# Fitting a nanobody to a charged helical surface

How can a binder grip a surface crowded with charges? Polar groups are already well served by water, so pairing them at an interface may gain little, while burying them unpaired is costly. This site on the mercuric resistance operon regulatory protein poses that problem: its helices and loops mix arginines and acidic residues with a few aromatic and aliphatic side chains.

Target sequence: MARTIGKLARELGINVETVRFYERRGLIEQPPKPLSGYRVYPEETLNRIRFIKRAQELGFTLDEISGLLHLNDNPCSQVQELALGKLDSLQQKIADLRRLEVALKSVLKQCENNPDKSRCPVIDALQP

Starting nanobody (VHH): QVQLQESGGGLVQAGDSLRLSCTTSGSLSKLSVVGWFRQAPGEEREFGASINRYGGTYYADSVKGRFTISRDNAKNTVYLQMNSLKAEDTAVYYCAAISVNNDSEGDDYDYWGQGTQVTVSS

Predicted starting complex, target first:
Amino acid sequence: MARTIGKLARELGINVETVRFYERRGLIEQPPKPLSGYRVYPEETLNRIRFIKRAQELGFTLDEISGLLHLNDNPCSQVQELALGKLDSLQQKIADLRRLEVALKSVLKQCENNPDKSRCPVIDALQP
Amino acid sequence: QVQLQESGGGLVQAGDSLRLSCTTSGSLSKLSVVGWFRQAPGEEREFGASINRYGGTYYADSVKGRFTISRDNAKNTVYLQMNSLKAEDTAVYYCAAISVNNDSEGDDYDYWGQGTQVTVSS
Repeated sequence: MARTIGKLARELGINVETVRFYERRGLIEQPPKPLSGYRVYPEETLNRIRFIKRAQELGFTLDEISGLLHLNDNPCSQVQELALGKLDSLQQKIADLRRLEVALKSVLKQCENNPDKSRCPVIDALQP
Repeated sequence: QVQLQESGGGLVQAGDSLRLSCTTSGSLSKLSVVGWFRQAPGEEREFGASINRYGGTYYADSVKGRFTISRDNAKNTVYLQMNSLKAEDTAVYYCAAISVNNDSEGDDYDYWGQGTQVTVSS
């Protein structure tokens, strides 16, 4: 089935302008314009935008995502230095997320162990 | 602050080629995207082409196939090679850039050059 930009956006849960934005930033390729009808977006573009959205949800900036996409598109040895740098950045984000995970689990355990269920000491501590 | 300096504009004949240069005051590695915009008198500024830090390019339909954007990291310079120029390509051409630190999804570029005039006579 032909996938237009409108169908692509609906499948991804984003608006068409977001797809256009990704094109303008070089994160995805714009398909060739046909003589008549609408541009057809391949499955590769759908998967690429899913990756972009997931990486944004994990806290990556658009520039960092561009680097990750470049590594995926160019797996040869000439990108090894770039890959090592992105791996280090990724490992730092993972470490930060793991620290946050530990903190949240501790917070939830404090609420779970609180015998007064009408008052949560963690919510009280997060208040200014 | 990053300063952008355009050069290479001038007066040419229709069908000619021209190469614009945008030199940055710092490393291109600090810029996520560099783009070229143009503005004809009395018109709104129009996007032309862009290139991201990793070589991904995008072109407006009005220039696709005639213009080529490229980058030279060693010279901290982005080029716009303009071929098969037409009278309607007459405009002030602006280099603009987005910082690696700007993660907004808008079309707002962080830095702008002063512009260079390109005039294509018929």

The structures here are models, so every effect on binding is a prediction, not a measurement. Numbering runs sequentially along each chain, without an antibody numbering scheme. All substitutions are in the nanobody, whose binding loops are CDR1, CDR2 and CDR3. Each trial modifies the current lead, the best design so far, and is compared with it.

## Trial 1: Tyr54→Phe

Tyr54, in CDR2, lies against the target's Ser66, Gly67, His70 and Leu82. Removing its hydroxyl is predicted to leave binding about unchanged, so the starting design remains the current lead. Phenylalanine keeps these contacts except for Leu82, suggesting that the hydroxyl contributes little.

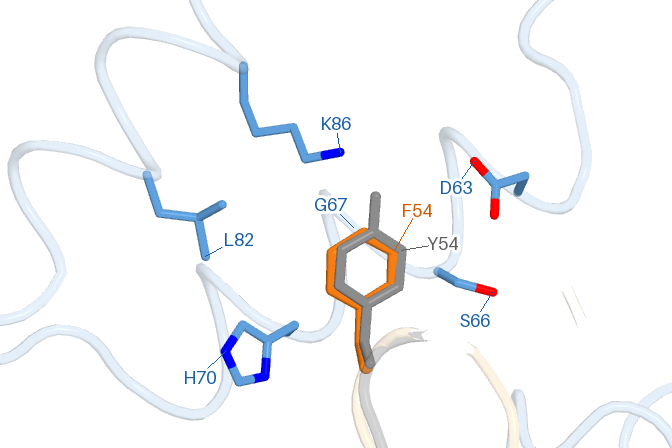
Tyr54→Phe near target Ser66, Gly67 and His70, with the old side chain gray, the new one orange and target residues blue. Throughout, dashed lines are the polar contacts of just the one model drawn; the description keeps to bonds found in a majority of the models.

## Trial 2: Glu105→Met

In CDR3, Glu105 rests on the target's Phe21 and hydrogen-bonds to its Gln56. Methionine is predicted to improve binding, and this variant becomes the current lead.

Met105 touches target Phe21, Tyr22 and Leu62. A flexible, nonpolar chain probably suits this hydrophobic patch better than a carboxylate, enough to outweigh losing both the Gln56 bond and a bond from the nanobody's Ser104 backbone to target Arg25.

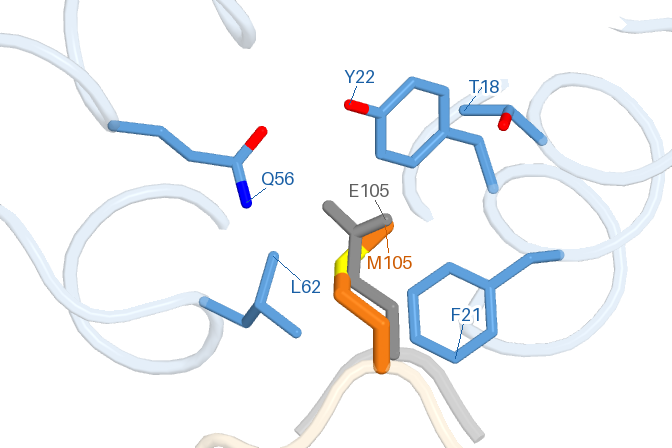
Glu105→Met among target Phe21, Tyr22, Gln56 and Leu62.

## Trial 3: Val33→Ile + Asn52→Asp + Asn102→Phe

All three positions neighbor target Arg25. Val33 in CDR1 leans on it, Asn102 in CDR3 grazes it, and Asn52 in CDR2 hydrogen-bonds to its backbone and that of target Gly26. The combination is predicted to impair binding severely and is dropped.

No reliable bound arrangement emerges. Aspartate lacks asparagine's hydrogen-bond donor, and the larger side chains may crowd the site, but these effects cannot be separated.

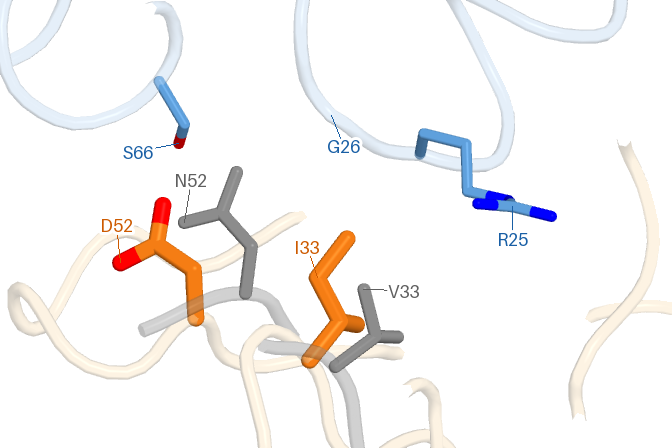
Asn52→Asp and Val33→Ile beside target Arg25, Gly26 and Ser66.

## Trial 4: Tyr54→Asn

In the current lead, Tyr54 retains its original packing and also hydrogen-bonds to target Lys86. Asparagine is predicted to impair binding, so tyrosine stays.

Asn54 bonds to target Ser66 and touches His70, but loses Gly67, Leu82 and Lys86. The new hydrogen bond apparently cannot replace a broad ring lying against the helix.

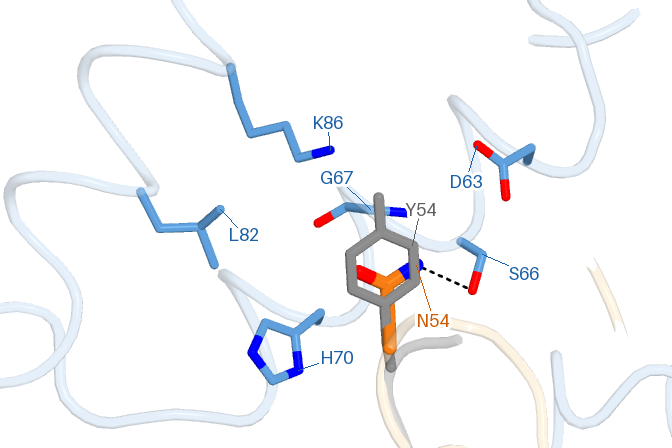
Tyr54→Asn with target Ser66, Gly67, His70, Leu82 and Lys86.

## Trial 5: Ile98→Glu

Ile98, in CDR3, sits against target Arg25. The substitution is predicted to impair binding sharply and is discarded.

The model finds no dependable placement for the nanobody. An acid beside an arginine looks attractive, but a salt bridge needs suitable geometry. Isoleucine may instead be covering the arginine's hydrocarbon stem or supporting its own loop.

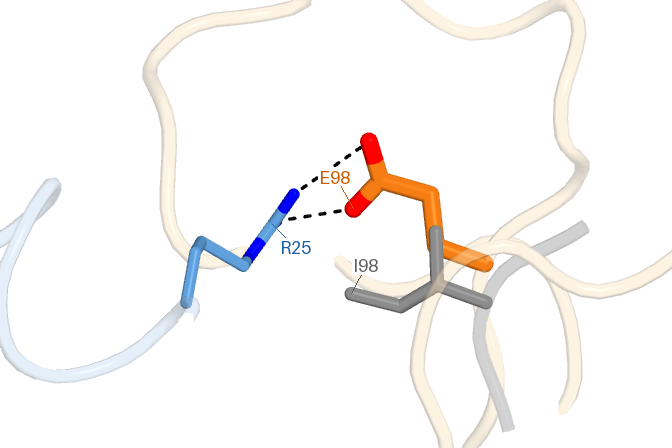
Ile98→Glu beside target Arg25.

## Trial 6: Asn52→His + Gly106→Asp + Asp107→Glu

Asn52 bonds to the target backbone at Arg25 and Gly26. In CDR3, Gly106 brushes target Phe21 and Arg25, while Asp107 forms a salt bridge with target Arg24. Together, the substitutions are predicted to impair binding greatly, and none is kept.

Glu107 preserves the salt bridge and Asp106 only skims Phe21. His52 exchanges its backbone bonds for packing and a hydrogen bond at target Ser66. Losing that backbone anchor is a plausible cause, though not an isolated one.

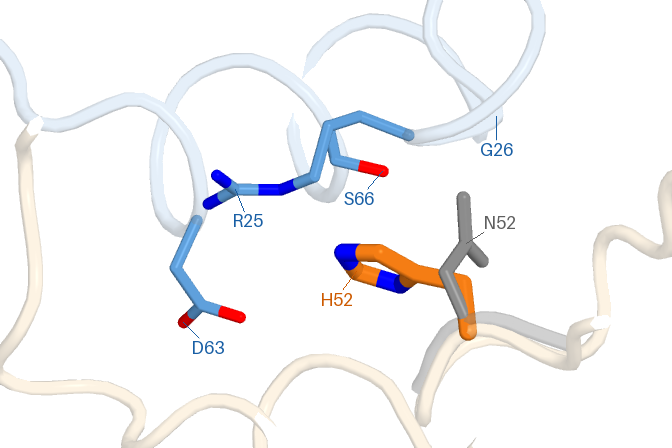
Asn52→His near target Arg25, Gly26 and Ser66.

## Trial 7: Tyr54→Leu + Asn102→His

Tyr54 covers the target surface around Gly67, whereas Asn102 makes only glancing contact with target Arg25. This pair is predicted to impair binding heavily, and the current lead stands. Without a trustworthy model of the complex, the loss cannot be assigned to either substitution.

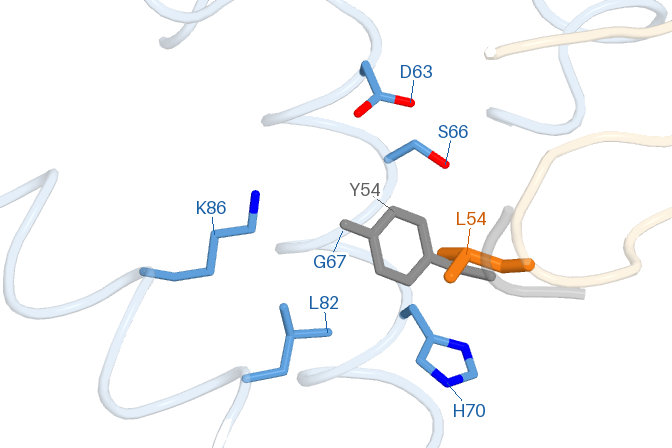
Tyr54→Leu near target Ser66, Gly67 and His70.

## Trial 8: Asn102→Ser

Here only Asn102, at the edge of target Arg25, changes. Serine is predicted to impair binding and is not adopted. It makes no persistent target contact, but so slight a difference hardly explains the result. Asparagine may help shape CDR3.

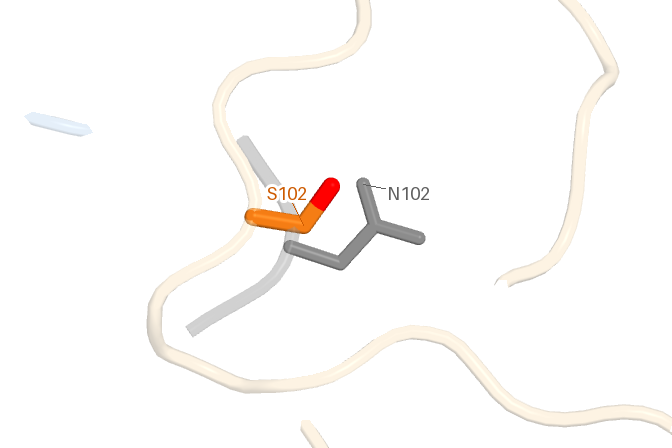
Asn102→Ser, with no target residue close enough to draw.

## Trial 9: Tyr58→Glu + Val100→Trp + Met105→Tyr

Tyr58 in CDR2 lies across target Glu23, Arg24 and Gln30. In CDR3, Val100 meets target Asp63 and Met105 occupies the hydrophobic patch. The set is predicted to impair binding markedly and is abandoned.

The nanobody has no well-defined position on the target. Repulsion between its Glu58 and target Glu23 could contribute, as could the bulk of either new ring.

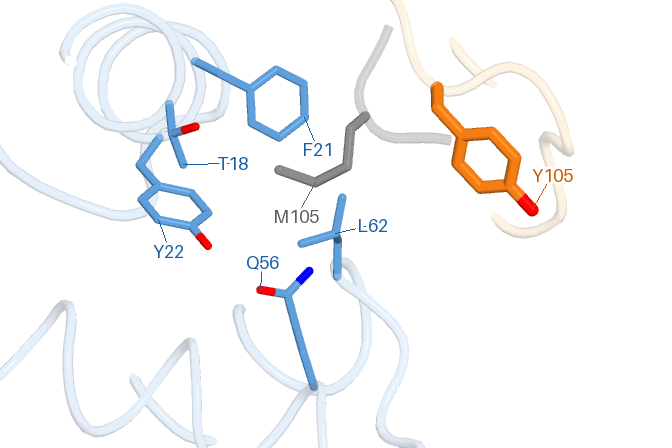
Met105→Tyr, laid onto the earlier design's pose, near target Phe21, Tyr22 and Leu62.

## Trial 10: Gly56→Pro + Val100→Pro + Asp103→Asn

Gly56 in CDR2 just reaches target Gly26, and Val100 contacts target Asp63. Asp103 in CDR3 rests on target Thr61 and bonds to the backbone of target Leu62. The three together are predicted to improve binding and pass into the current lead.

Pro56 now presses against target Gly26 and His70, while Pro100 and Asn103 preserve their predecessors' contacts. The nanobody's Asn52 trades its Gly26 bond for one to target Ser66, its Ser104 regains the bond to target Arg25, and its Tyr54 leaves target Leu82. Prolines may stiffen the loops, and Asn103 removes a negative charge near target Asp63, but the credit belongs to the group.

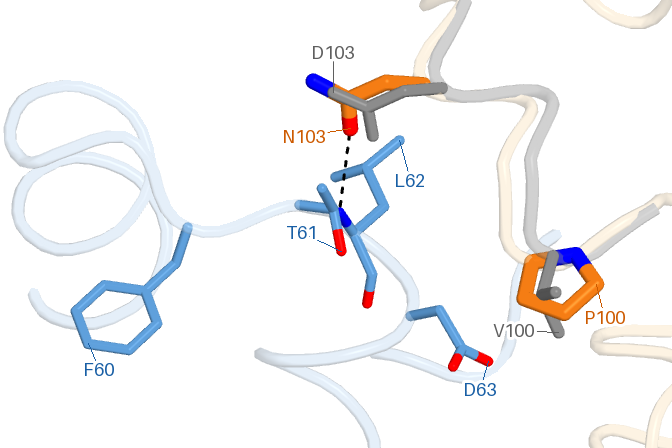
Asp103→Asn and Val100→Pro beside target Thr61, Leu62 and Asp63.

## Trial 11: Gly106→Thr + Asp107→Phe

Gly106 lightly touches target Phe21 and Arg25. Asp107 pairs with target Arg24 but also sits near the like-charged target Glu17. The double substitution is predicted to improve binding, giving a new current lead.

Thr106 only brushes Phe21, whereas Phe107 spreads over target Arg20, Phe21 and Arg24. The nanobody's framework Phe47 also meets Arg24, and its Tyr58 gains a bond to target Gln30. Arginines offer flat faces and hydrocarbon stems to an aromatic ring, so packing and relief of repulsion may outweigh the lost salt bridge. Threonine's share is unknown.

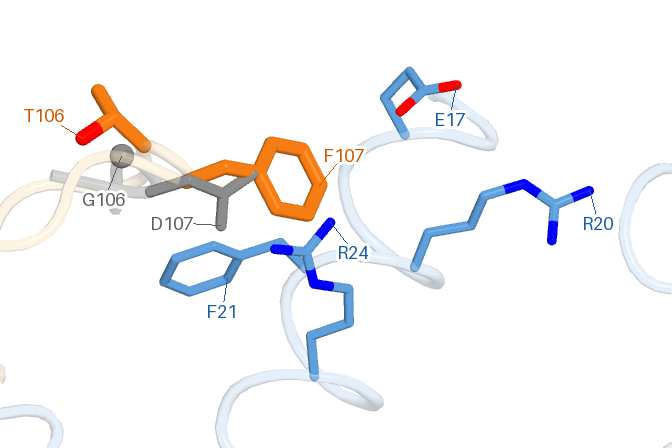
Asp107→Phe and Gly106→Thr near target Glu17, Arg20, Phe21 and Arg24.

## Trial 12: Pro56→Ser + Met105→Tyr + Phe107→Asp

Pro56 contacts target Gly26 and His70, while Met105 and Phe107 flank target Phe21. Replacing all three is predicted to impair binding substantially, so they stay.

Tyr105 adds packing on target Thr18 and Gln56, with hydrogen bonds to Tyr22 and Gln56. However, Ser56 loses target His70, and Asp107 recovers its salt bridge while abandoning target Arg20 and Phe21. The gains at nanobody Phe47 and Tyr58 also vanish. Richer contacts at one position need not make a better interface.

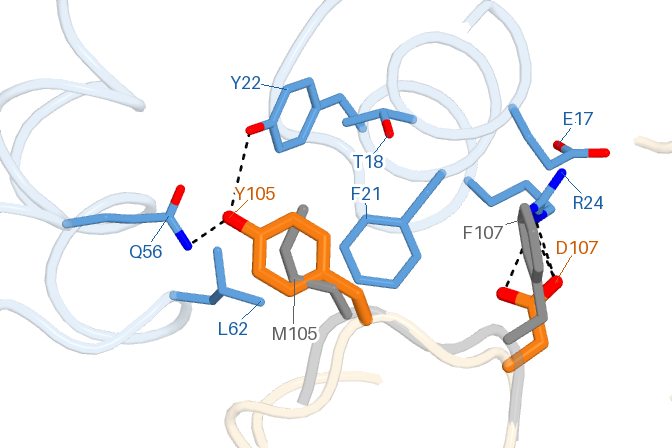
Met105→Tyr and Phe107→Asp near target Phe21, Tyr22, Arg24 and Gln56.

## Trial 13: Asn52→Ser + Ile98→Asn + Asn103→Leu

Asn52 bonds to target Ser66 and the Arg25 backbone, Ile98 leans on Arg25, and Asn103 bonds to the target's Leu62 backbone. The variant is predicted to impair binding drastically and is set aside.

No convincing complex forms in the model. Serine is shorter, Asn98 is polar, and leucine's side chain cannot hydrogen-bond; any of these changes could be responsible.

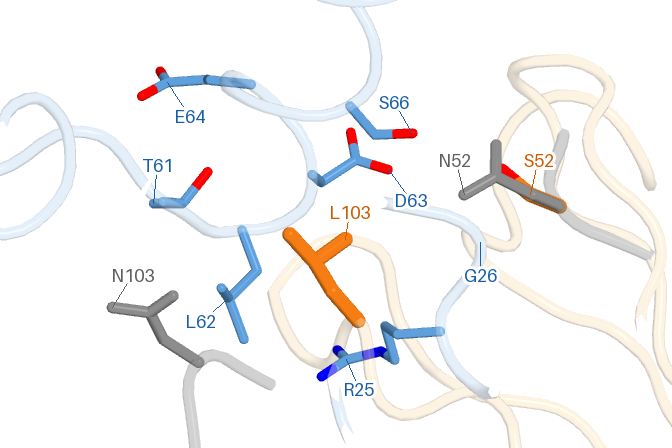
Asn103→Leu and Asn52→Ser, laid onto the earlier design's pose, near target Arg25, Thr61, Leu62 and Ser66.

## Trial 14: Ser104→Gln

Ser104, in CDR3, now only skirts target Phe21, Arg25 and Leu62. Glutamine is predicted to make little difference to binding, and serine is retained. Gln104 bonds to Arg25 through its own backbone, suggesting that the longer side chain adds little.

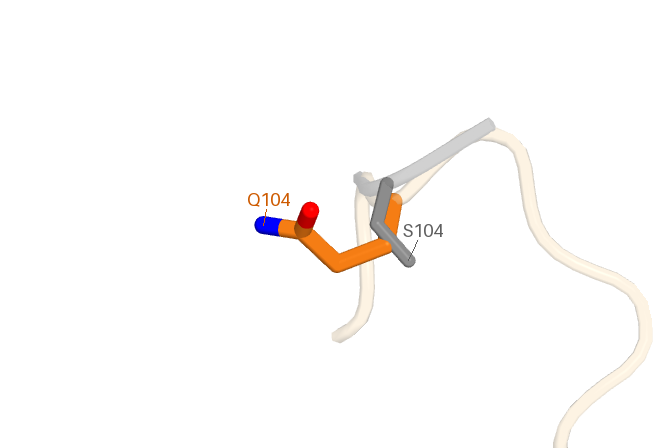
Ser104→Gln, with no target residue near enough to show.

## Trial 15: Tyr58→Lys + Ser104→Thr

Tyr58 covers target Glu23, Arg24 and Gln30 and bonds to the last, while Ser104 remains peripheral. These substitutions are predicted to impair binding strongly and are not carried forward.

Thr104 touches the target as lightly as serine. Lys58 keeps Arg24 and the Gln30 bond but loses Glu23, and the nanobody's Ser50, Tyr54 and Pro56 each lose contact in places. The ring may help seat CDR2, although it is not tested alone.

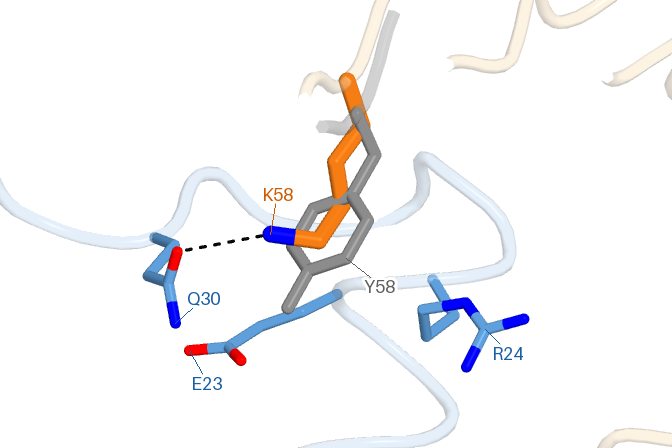
Tyr58→Lys beside target Glu23, Arg24 and Gln30.

## Trial 16: Asn52→Gln + Tyr54→Phe

Asn52 links target Arg25 and Ser66, and Tyr54 lies on target Ser66, Gly67 and His70. A large impairment of binding is predicted, leaving the current lead in place.

Gln52 keeps the Arg25 backbone bond but loses Ser66, and Phe54 loses His70. The nanobody's Val33 gains contact with target Arg25, but its Ser50, Pro56 and Tyr58 give up interactions. Since Phe54 alone is tolerated in the starting design, the longer Gln52 is the likelier cause.

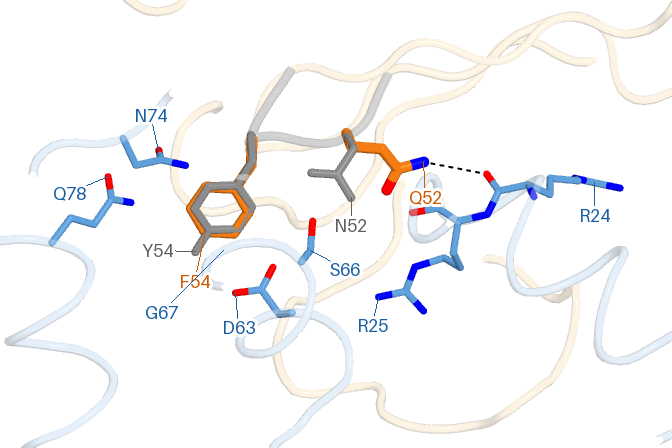
Tyr54→Phe and Asn52→Gln near target Arg25, Ser66 and Gly67.

## Trial 17: Tyr54→Thr

A short, branched side chain replaces the ring lying over target Ser66, Gly67 and His70. It is predicted to impair binding severely and is rejected. No reliable binding arrangement results, perhaps because threonine cannot span this surface.

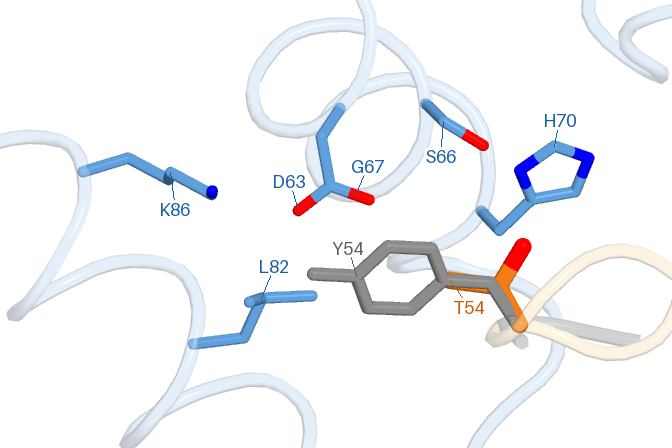
Tyr54→Thr, laid onto the earlier design's pose, near target Ser66, Gly67 and His70.

## Trial 18: Tyr54→Leu

Leucine alone replaces the same ring over target Ser66, Gly67 and His70. It is predicted to impair binding, so Tyr54 remains.

Leu54 keeps Ser66 and His70 but, like asparagine, misses Gly67. Glycine leaves the helix backbone exposed, and a flat ring probably covers it better than a branched chain does.

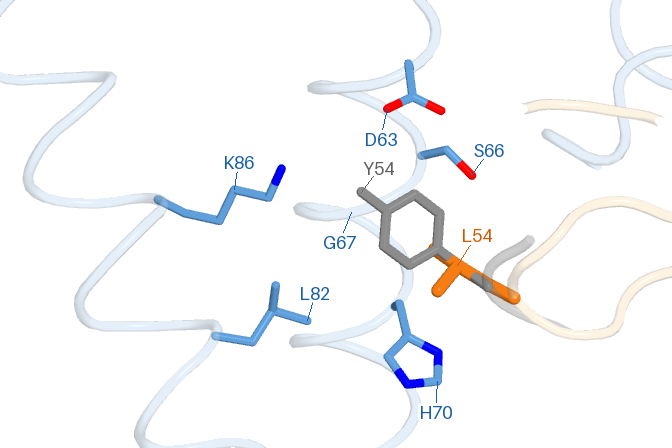
Tyr54→Leu against target Ser66, Gly67 and His70.

## The resulting design

The best design comes from trial 11 and carries Gly56→Pro + Val100→Pro + Asp103→Asn + Glu105→Met + Gly106→Thr + Asp107→Phe. It is predicted to bind far better than the start, with moderate confidence in the modeled interface.

Final nanobody: QVQLQESGGGLVQAGDSLRLSCTTSGSLSKLSVVGWFRQAPGEEREFGASINRYGPTYYADSVKGRFTISRDNAKNTVYLQMNSLKAEDTAVYYCAAISPNNNSMTFDYDYWGQGTQVTVSS

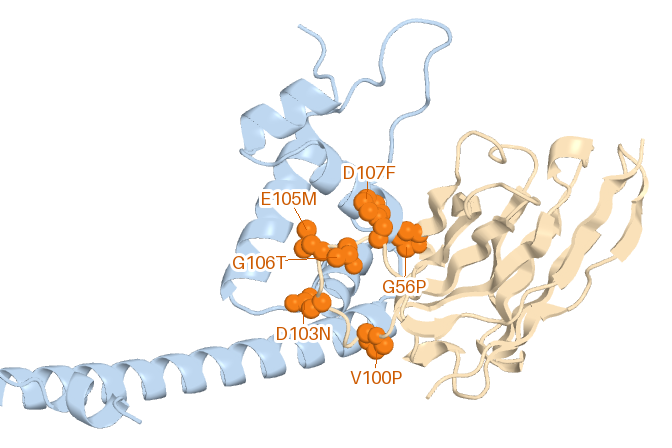
The whole final complex, with the target pale blue, the nanobody pale orange and side chains that differ from the start as orange spheres.

## What this target wants

The predictions favor nonpolar packing around the target's Phe21. Methionine at nanobody position 105 suits the patch that Phe21 forms with Tyr22 and Leu62. Phenylalanine at 107, introduced with Thr106, covers the neighboring target arginines.

In CDR2, they favor an aromatic ring at 54 over target Gly67, and support keeping Tyr58 and Asn52, though the latter two change only in combinations. Pro56, Pro100 and Asn103 are favored as a set. Ile98 and Asn102, both beside target Arg25, are best retained, while position 104 tolerates glutamine.

Untested polar contacts complete the modeled interface: nanobody Ser32 and Arg53 engage target Asp63, Ser50 bonds to the target's Arg24 backbone, and framework Asp61 pairs with target Arg39.

The predictions argue against asparagine, threonine or leucine at 54, against glutamate at 98, and against adding an acid simply because an arginine is nearby. On this charged surface, they favor close packing supported by well-placed hydrogen bonds.